# Pairing a Minibinder with the Edge Strand of a Bacillota Phosphoesterase

The target is a phosphoesterase from Bacillota, possibly one domain of a longer protein. The binder, a minibinder of 72 residues, covers a strand near the target's C-terminus and the residues around it. This surface offers three things at once: exposed backbone that another strand can pair with, large aromatic side chains, and many charged groups, most of them acidic.

Everything here is computed: the structures are models, and any statement about binding is a prediction, not a measurement.

Target sequence: MRILVLSDTHGNMVETYLEKINSDGNFDMFIHCGDCCKDVPIISKTINVDKYINVNGNCDRGIEANDIEQVTIGNKKFLITHGHNFGVKRDLEELKRYAENQDIDVVLFGHTHKSYSKYENGILYFNPGSACLPTFGNYSYGILTIEDGKVFDEIIEW

Starting design: MAKFEIFSGTAKEVAEYASRLSEEEGGLRRNLSFEGRSFSIVLFKNPTEEDYEEAKKAYEEARKEFRKEFLQ

Predicted structure:
């Protein structure tokens, strides 16, 4: 199973960037970690991935989606959050405590506009970074691959 | 002349080395990780289309070998 992970698109998804994402092959689903919910249907249609999960970011109105999603994908428990309610710009301690208490396998977050991948105490903490134009540095996106109960993650700046 | 470098190790070692290469050479990164182990490719600045395609091919071969160690 291949999962595209995006965050912090802020209405700035450009066709050339989406073409690069499409060149990374077929995805079974797409996850968007917030900012902004309105981008999600557009992205889904453009990359031709019908199955998606998204959450509110701090720039969303708060009624467009849930603030937190907990779902099982490929026998792995996912916590999906933008992270602004957990203070992730300061540190991850609040988010880590929550994830550990909920028996989470994978935490997906955004908000910092910085890619992040760390495996700690049996939990993967993953931020795909920002898919915005150069005003936020390099474009980045994430791919998760779940195979044989194992989660591989990729961060791409190409 | 090669316009990219591939390297592997612990996620910490790979991240530190990739950061230094990217800063010194102005490169773009692609990183694959599994449970604290990682490899990365850094494509150095001003790549031609040919350089980019070579880097993609090299990355895919490295990805296959990396995953093979854990998918048995």
């Amino acid at each position: 199973m291949r999962i595209l992970v995006l965050s912090d698109t802020h209405g700035n998804m450009v066709e050339t960037y989406l073409e690069k994402i499409n060149s990374d092959g077929n995805f079974d689903m797409f996850i968007h970690c917030g900012d902004c919910c309105k981008d999600v249907p557009i992205i889904s249609k453009t990359i031709n991935v019908d199955k998606y999960i998204n959450v509110n970011g701090n720039c969303d109105r708060g009624i467009e989606a849930n603030d937190i999603e907990q779902v099982t994908i490929g026998n792995k428990k996912f916590l999906i959050t933008h992270g602004h309610n957990f203070g992730v710009k300061r540190d991850l301690e609040e988010l880590k405590r929550y994830a550990e208490n909920q028996d989470i396998d994978v935490v997906l977050f955004g908000h910092t506009h910085k890619s992040y991948s760390k495996y700690e105490n049996g939990i993967l903490y993953f931020n795909p970074g920002s898919a915005c134009l150069p005003t936020f540095g390099n474009y980045s996106y994430g791919i998760l691959t779940i195979e044989d109960g194992k989660v591989f993650d990729e961060i791409i700046e190409w | 002349m090669a316009k990219f470098e591939i390297f592997s190790g612990t996620a910490k070692e790979v991240a530190e080395y990739a950061s230094r290469l990217s800063e010194e050479e102005g490169g773009l990164r692609r990183n694959l990780s599994f449970e604290g182990r990682s490899f990365s490719i850094v494509l150095f600045k001003n790549p031609t289309e040919e350089d980019y395609e070579e880097a993609k091919k090299a990355y895919e071969e490295a990805r296959k070998e990396f995953r093979k160690e854990f998918l048995q």

On the target, the strand from Lys150 to Trp158 forms the center of the site. Phe152 and Trp158 provide aromatic surface near its two ends, and Asp153, Glu154 and Glu157 make it acidic. Glu147, Asp24, Lys20 and Arg2 add further charge nearby.

The binder answers with its second strand and second helix. Binder residues Arg29, Asn31 and Ser33 pair backbone to backbone with target residues Glu157, Ile155 and Asp153. Binder Arg30 forms salt bridges with target Asp24 and Glu154, and binder Arg67, on the second helix, does so with target Glu147. Binder Phe34, Phe66, Phe70 and Leu71 gather around target Phe152, while Leu28 and several helix residues lie against Trp158.

Each trial below changes the parent, meaning the best design so far. A variant becomes the new parent only if it is predicted to be better.

## Trial 1: Leu32 to His and Ser33 to Phe

This pair of substitutions is predicted to be strongly deleterious, and the parent stays. Both positions lie on the binder's second strand. Leu32 rests against target Glu154, and His32 still does. Ser33 contributes a backbone pairing with Asp153; Phe33 keeps it and adds contact with Ser117, Asp153 and Ile155. The visible losses are elsewhere: binder Arg67 gives up its salt bridge with Glu147 for a hydrogen bond to Thr145, and binder Phe66 leaves Phe152. The lost charge pairing may contribute, but the contacts don't fully explain so large a drop, and the two substitutions can't be separated.

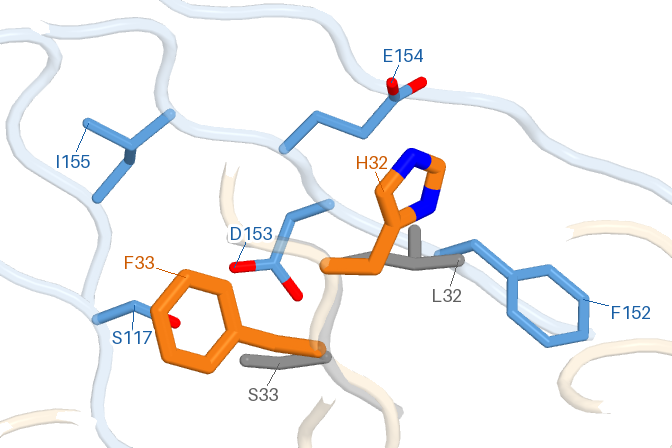
Leu32 to His and Ser33 to Phe, old side chains gray and new ones orange, with target residues Ser117, Phe152, Asp153, Glu154 and Ile155 in blue. Dashes in these pictures mark polar contacts in a single prediction; only those that persist from model to model count as bonds in the text.

## Trial 2: Arg67 to Asn

Made alone, this substitution is expected to hurt, so the parent is unchanged. Arg67 sits on the binder's second helix, where it forms a salt bridge with target Glu147 and lies along Phe152. Asn67 keeps the contact with Phe152 but loses the salt bridge. The likely reason is charge: asparagine is neutral and shorter than arginine, so it cannot replace a positive group opposite a glutamate.

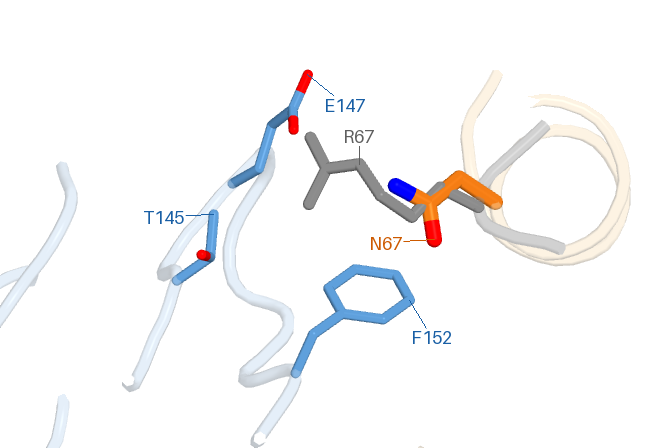
Arg67 to Asn, with target residues Thr145, Glu147 and Phe152.

## Trial 3: Ser22 to Phe

The substitution is computed to be favorable, and Phe22 is carried forward into a new parent. Position 22 is on the binder's first helix. Serine there has no lasting contact with the target, whereas phenylalanine reaches Asn138, Glu157 and Trp158. A plausible reading is that a large aromatic side chain gains nonpolar contact with the tryptophan, which a small polar serine cannot provide.

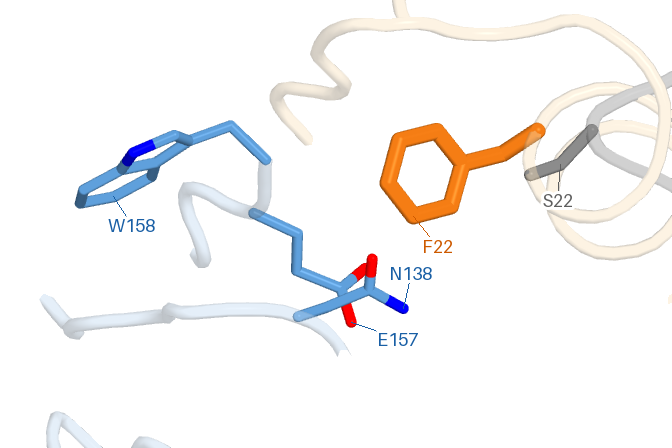
Ser22 to Phe, with target residues Asn138, Glu157 and Trp158.

## Trial 4: Leu28 to Ile and Phe34 to Ile

Together these two second-strand substitutions are predicted to be neutral, and the parent remains in place. Leu28 rests on target Trp158; Ile28 makes only light contact with Lys20, Glu157 and Trp158. Phe34 covers Lys150, Val151 and Phe152, and the smaller Ile34 covers the same three. Binder Glu35 also gains a salt bridge with Lys150, while binder Phe66 loses its contact with Phe152. Isoleucine is still hydrophobic, which probably helps it stand in for phenylalanine at position 34.

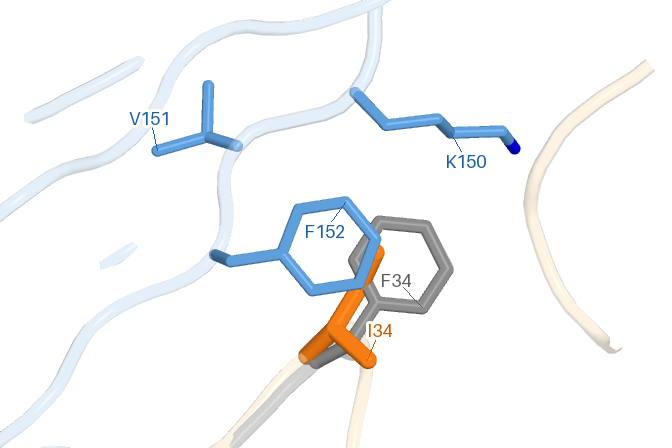
Phe34 to Ile, with target residues Lys150, Val151 and Phe152.

## Trial 5: Arg30 to Glu and Glu35 to Asp

This variant is a far poorer predicted binder than the parent, which is kept. Arg30, on the second strand, forms salt bridges with target Asp24 and Glu154 and touches Ile156, despite having the like-charged Arg2 close by. Glu35, in the loop after the strand, lies against Tyr119. For the variant, the model offers no placement reliable enough to read contacts from. Charge gives a reasonable suspicion: Glu30 would put a negative group where the parent meets two acids. The accompanying change at position 35 means the loss can't be assigned to Arg30 alone.

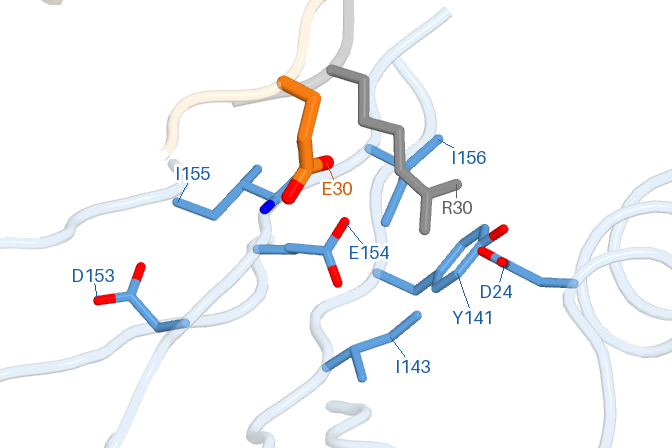
Arg30 to Glu, the variant laid onto the parent's pose, with target residues Asp24, Tyr141, Ile143, Asp153, Glu154, Ile155 and Ile156.

## Trial 6: Ala15 to Arg

Here the prediction is neutral, and the parent carries on. Ala15 is on the binder's first helix and has no lasting contact with the target. Arg15 is much longer, yet it only grazes Ser117. With no acidic partner among its contacts, the added positive charge has little visible work to do.

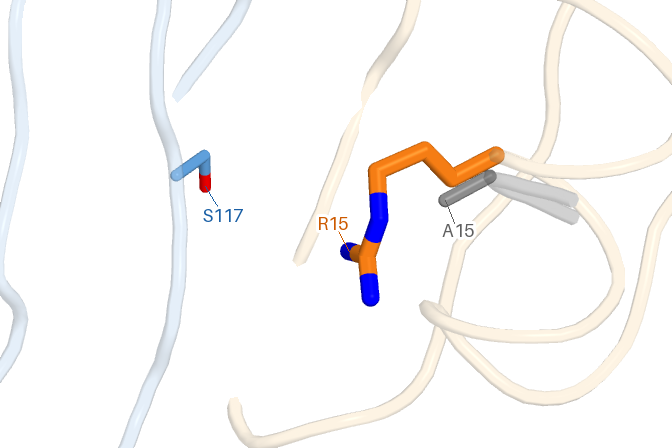
Ala15 to Arg, with target residue Ser117.

## Trial 7: Arg29 to His and Glu35 to Phe

The pair is expected to hurt badly, so neither substitution is kept. Arg29 is a second-strand residue that meets target Glu157 twice, through backbone pairing and through a side-chain salt bridge. Glu35 again starts in contact with Tyr119. The variant's predicted pose is too uncertain to show what replaces these contacts. Histidine is shorter than arginine and less reliably charged, which may weaken the pairing with Glu157, but the share of the damage due to Phe35 is unknown.

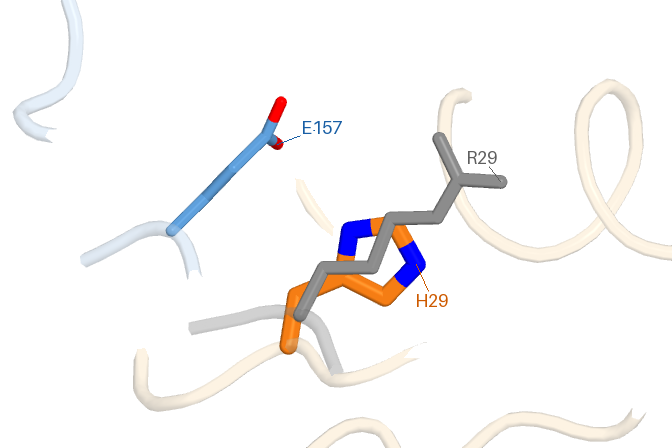
Arg29 to His, with target residue Glu157.

## Trial 8: Ser33 to Arg and Phe66 to Met

The combination is computed to be highly unfavorable, leaving the parent as it was. Ser33 pairs through its backbone with target Asp153, and Phe66, on the second helix, rests against Phe152. No dependable arrangement is predicted for the variant, so the fate of either contact is unclear. An arginine near an aspartate could look attractive on charge alone, yet the prediction shows no such benefit. Nothing here separates the effect of the bulky Arg33 from that of Met66.

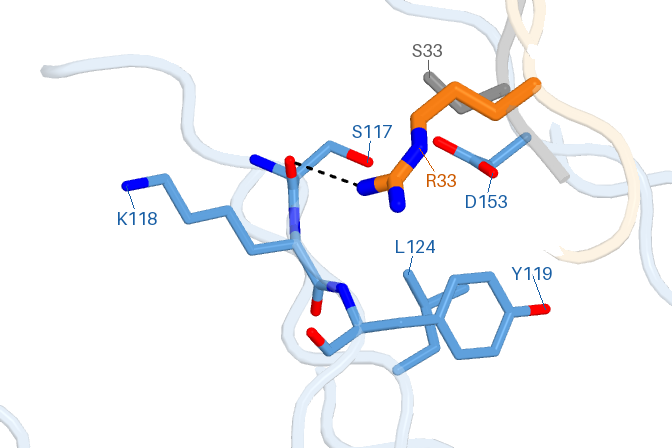
Ser33 to Arg, with target residues Ser117, Lys118, Tyr119, Leu124 and Asp153.

## Trial 9: Leu32 to Ala and Arg67 to Lys

These two together are predicted to be neutral, and the parent holds. Ala32 keeps only a light touch on target Asp153 and Glu154, where Leu32 sits more firmly against Glu154. Lys67 retains both the salt bridge with Glu147 and the contact with Phe152. The preserved positive charge probably matters at position 67, in line with the loss seen when asparagine takes the same place. Around them, binder Arg63 gains contacts with Thr145 and Glu154, binder Leu28 reaches Lys20, and binder Phe66 moves off Phe152.

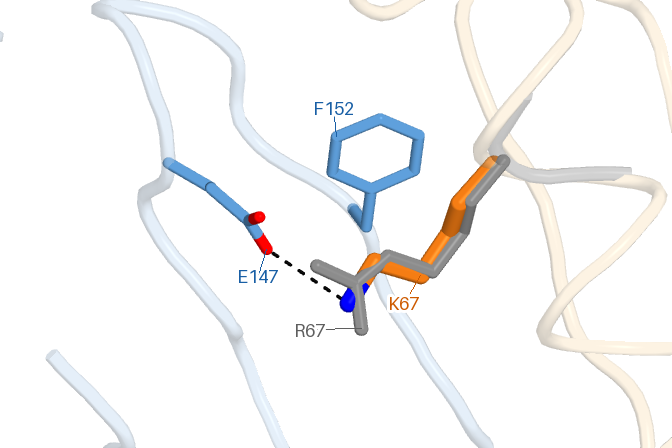
Arg67 to Lys, with target residues Glu147 and Phe152.

## Trial 10: Leu28 to Met

Taken alone, this substitution makes no predicted difference, and the parent is retained. Leu28 lies near the start of the second strand, against target Trp158. Met28 keeps that contact and adds one with Lys20. The two side chains are both hydrophobic and similar in size, which fits the flat result.

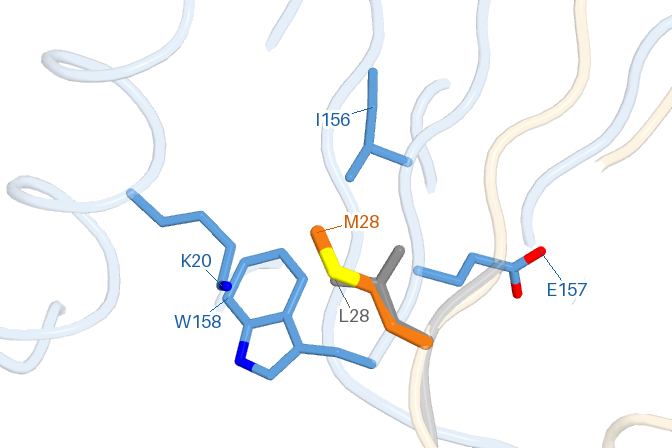
Leu28 to Met, with target residues Lys20, Ile156, Glu157 and Trp158.

## Trial 11: Phe34 to Val

Swapping this aromatic residue for a much smaller one is also predicted to be neutral; the parent is not replaced. Phe34 covers target Lys150, Val151 and Phe152, while Val34 holds on to Phe152 alone. Nearby residues shift as well: binder Glu35 forms a salt bridge with Lys150 and binder Leu71 touches Asp148, though binder Phe66 loses Phe152. The new charge pairing may offset some of the lost hydrophobic contact.

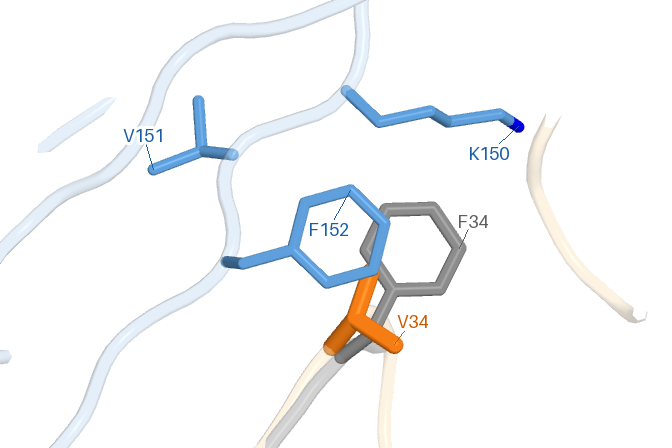
Phe34 to Val, with target residues Lys150, Val151 and Phe152.

## Trial 12: Phe34 to Val and Leu71 to Ser

Adding a second substitution to the previous one still gives a neutral prediction, and the parent stands. Val34 now touches Lys150 and Phe152. Leu71, near the end of the second helix, rests on target Glu147 and Phe152 in the parent, but Ser71 has no lasting contact. Binder Glu35 again pairs with Lys150, and binder Phe70 gains contact with the same lysine. These gains may compensate for the small, polar serine, so Leu71 does not look essential in this setting.

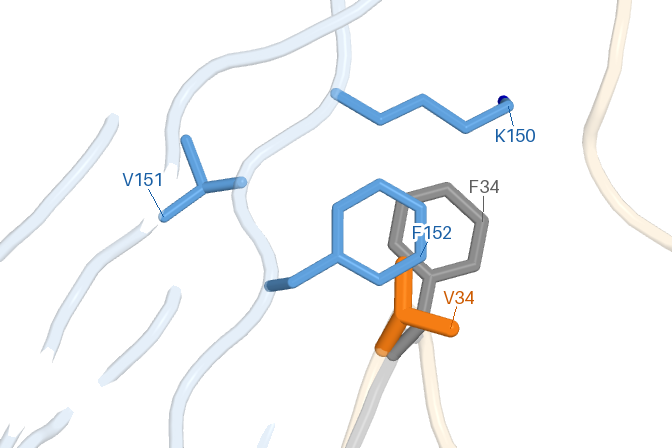
Phe34 to Val, in the variant that also carries Leu71 to Ser, with target residues Lys150, Val151 and Phe152.

## Trial 13: Leu28 to Phe and Phe66 to Asn

The double variant is predicted to be strongly deleterious, and the parent survives. Leu28 touches Trp158 on the target, and Phe66 touches Phe152. The model finds no convincing pose once both are changed. Asn66 swaps an aromatic side chain for a polar one beside an aromatic target residue, a poor match in principle. Still, Phe28 changes size and shape at the other end of the strand, and either substitution could be responsible.

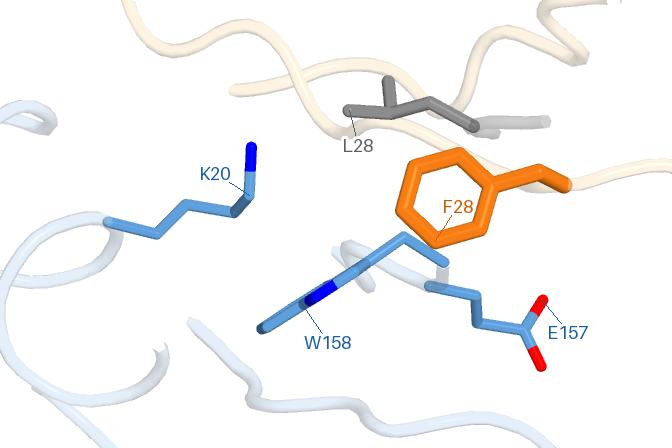
Leu28 to Phe, the variant laid onto the parent's pose, with target residues Lys20, Glu157 and Trp158.

## Trial 14: Gly27 to Phe and Glu35 to Tyr

Another large loss is computed for this pair, so the parent does not change. Gly27, at the start of the second strand, just brushes target Glu157 and Trp158; Glu35 lies against Tyr119. The variant has no pose that can be trusted. Phenylalanine is far bulkier than glycine and may not fit so close to the target, but Tyr35 is an equally open explanation.

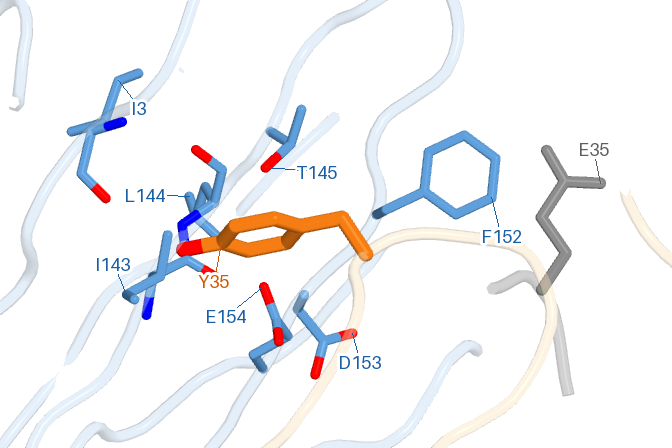
Glu35 to Tyr, the variant laid onto the parent's pose, with target residues Ile3, Ile143, Leu144, Thr145, Phe152, Asp153 and Glu154.

## Trial 15: Leu32 to Val

This single substitution is predicted to be neutral, and the parent is kept. Val32 rests against target Glu154 just as Leu32 does. Binder Arg30 also moves away from the like-charged Arg2, without a visible gain in the prediction. Valine is slightly smaller but equally nonpolar, so little changes opposite the glutamate.

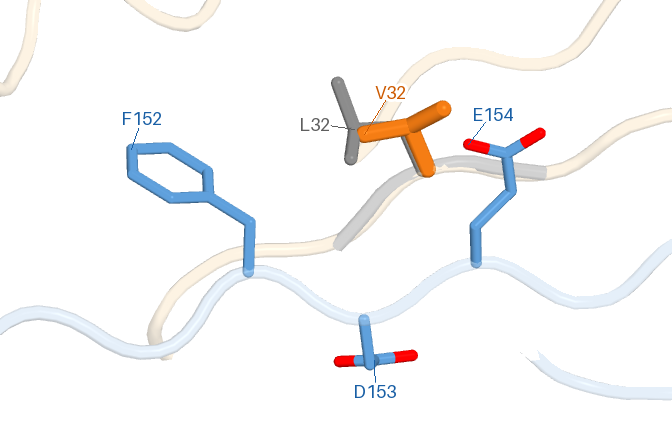
Leu32 to Val, with target residues Phe152, Asp153 and Glu154.

## Trial 16: Leu32 to Arg and Phe70 to Met

The pair is predicted to be beneficial, and both substitutions pass into a new parent. Leu32 touches only Glu154, whereas Arg32 forms a salt bridge with it and also reaches Phe152. On the second helix, Phe70 contacts Phe152 and makes a backbone hydrogen bond to Lys150; Met70 keeps the first and loses the second. Binder Arg67 shifts its packing from Phe152 to Glu147, and binder Leu71 exchanges Glu147 for Lys150. The opposite charges of Arg32 and Glu154 offer a likely reason for the gain, but the contribution of Met70 is not isolated.

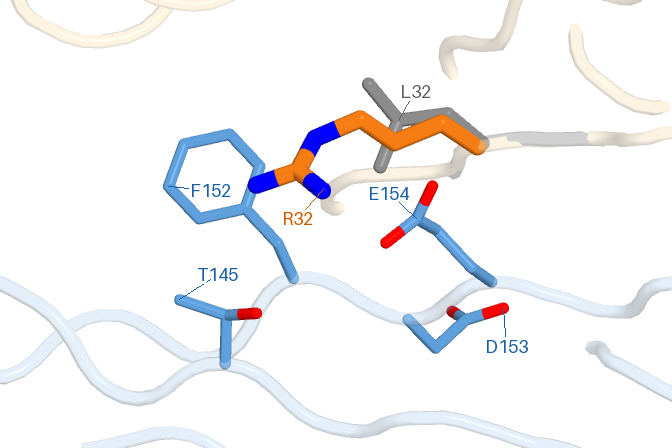
Leu32 to Arg, with target residues Thr145, Phe152, Asp153 and Glu154.

## Trial 17: Lys12 to Glu

Reversing this charge is predicted to be neutral, and the parent remains. Lys12 is on the binder's first helix and has no lasting contact with the target; neither does Glu12. Distance from the interface is the simplest explanation.

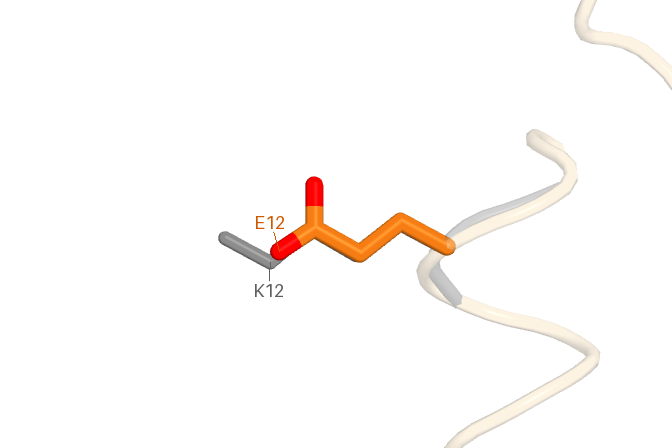
Lys12 to Glu, with no target residue close enough to be drawn.

## Trial 18: Phe22 to Met and Glu35 to Arg

These substitutions are expected to hurt severely, and the parent is left intact. Phe22 contacts target Asn138, Glu157 and Trp158, and Glu35 contacts Tyr119. No reliable pose emerges for the variant. Methionine is hydrophobic but lacks the aromatic ring, while Arg35 reverses a charge. Because they change together, the result does not show which matters more.

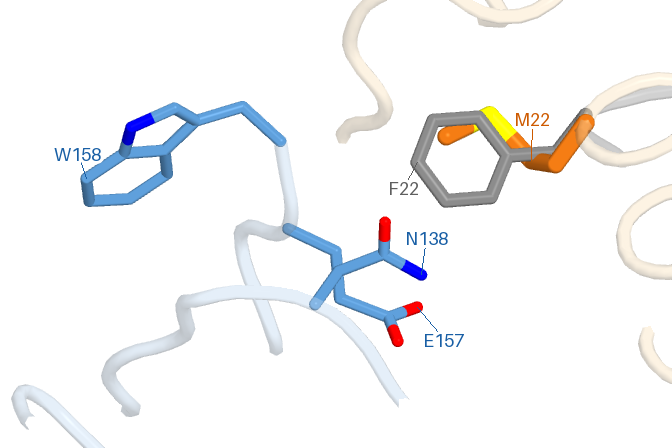
Phe22 to Met, the variant laid onto the parent's pose, with target residues Asn138, Glu157 and Trp158.

## The best design after the last trial

The best design is the parent left standing after Trial 18. It differs from the starting design by Ser22 to Phe, Leu32 to Arg and Phe70 to Met, and is a far better predicted binder. Its modelled interface is confident and keeps the strand pairing and the salt bridges of Arg29, Arg30 and Arg67.

Final design: MAKFEIFSGTAKEVAEYASRLFEEEGGLRRNRSFEGRSFSIVLFKNPTEEDYEEAKKAYEEARKEFRKEMLQ

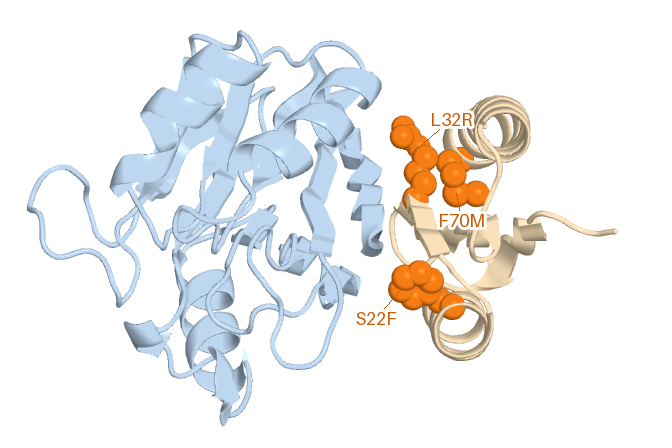
The whole final complex, with the target in pale blue, the binder in pale orange, and the side chains that differ from the starting design as orange spheres.

## What this target wants from a binder

The predictions favor a binder strand that pairs with the target's edge strand through residues 29, 31 and 33, with positive side chains facing the acids beside it. Arg29 meets Glu157, and Arg30 meets Asp24 and Glu154. Replacing either accompanies a large predicted loss, though always with a change at Glu35 as well. Position 67 gives clearer evidence: asparagine alone hurts, while lysine, which keeps the charge, is tolerated alongside Ala32.

Position 32 accepts valine alone, and alanine in a pair, without a predicted change. Arginine looks best there, opposite Glu154, though it is tested only with Met70. Histidine appears only in a failing pair with Phe33. Ser33 is best left alone for now, since both variants that enlarge it are predicted to be much worse, each with a partner substitution.

For the aromatic surface, the predictions favor phenylalanine at position 22, next to Trp158. The value of its ring over methionine remains unsettled. Position 28 suits a medium-sized hydrophobic residue, with leucine and methionine equivalent in the predictions. Position 34 needs less bulk than the starting phenylalanine suggests, as valine serves equally well. The contact between binder Phe66 and target Phe152 disappears in several neutral variants, so it seems dispensable, but replacing Phe66 itself is tested only in pairs that fare badly.

The main things to avoid are negative charge at position 30 and loss of positive charge at position 67. Caution also applies to Glu35: aspartate, phenylalanine, tyrosine and arginine all appear there in strongly unfavorable variants, yet never alone, so its own importance is suspected and not shown. Positions 12 and 15, away from the main contacts, offer little to gain or lose in the substitutions tried.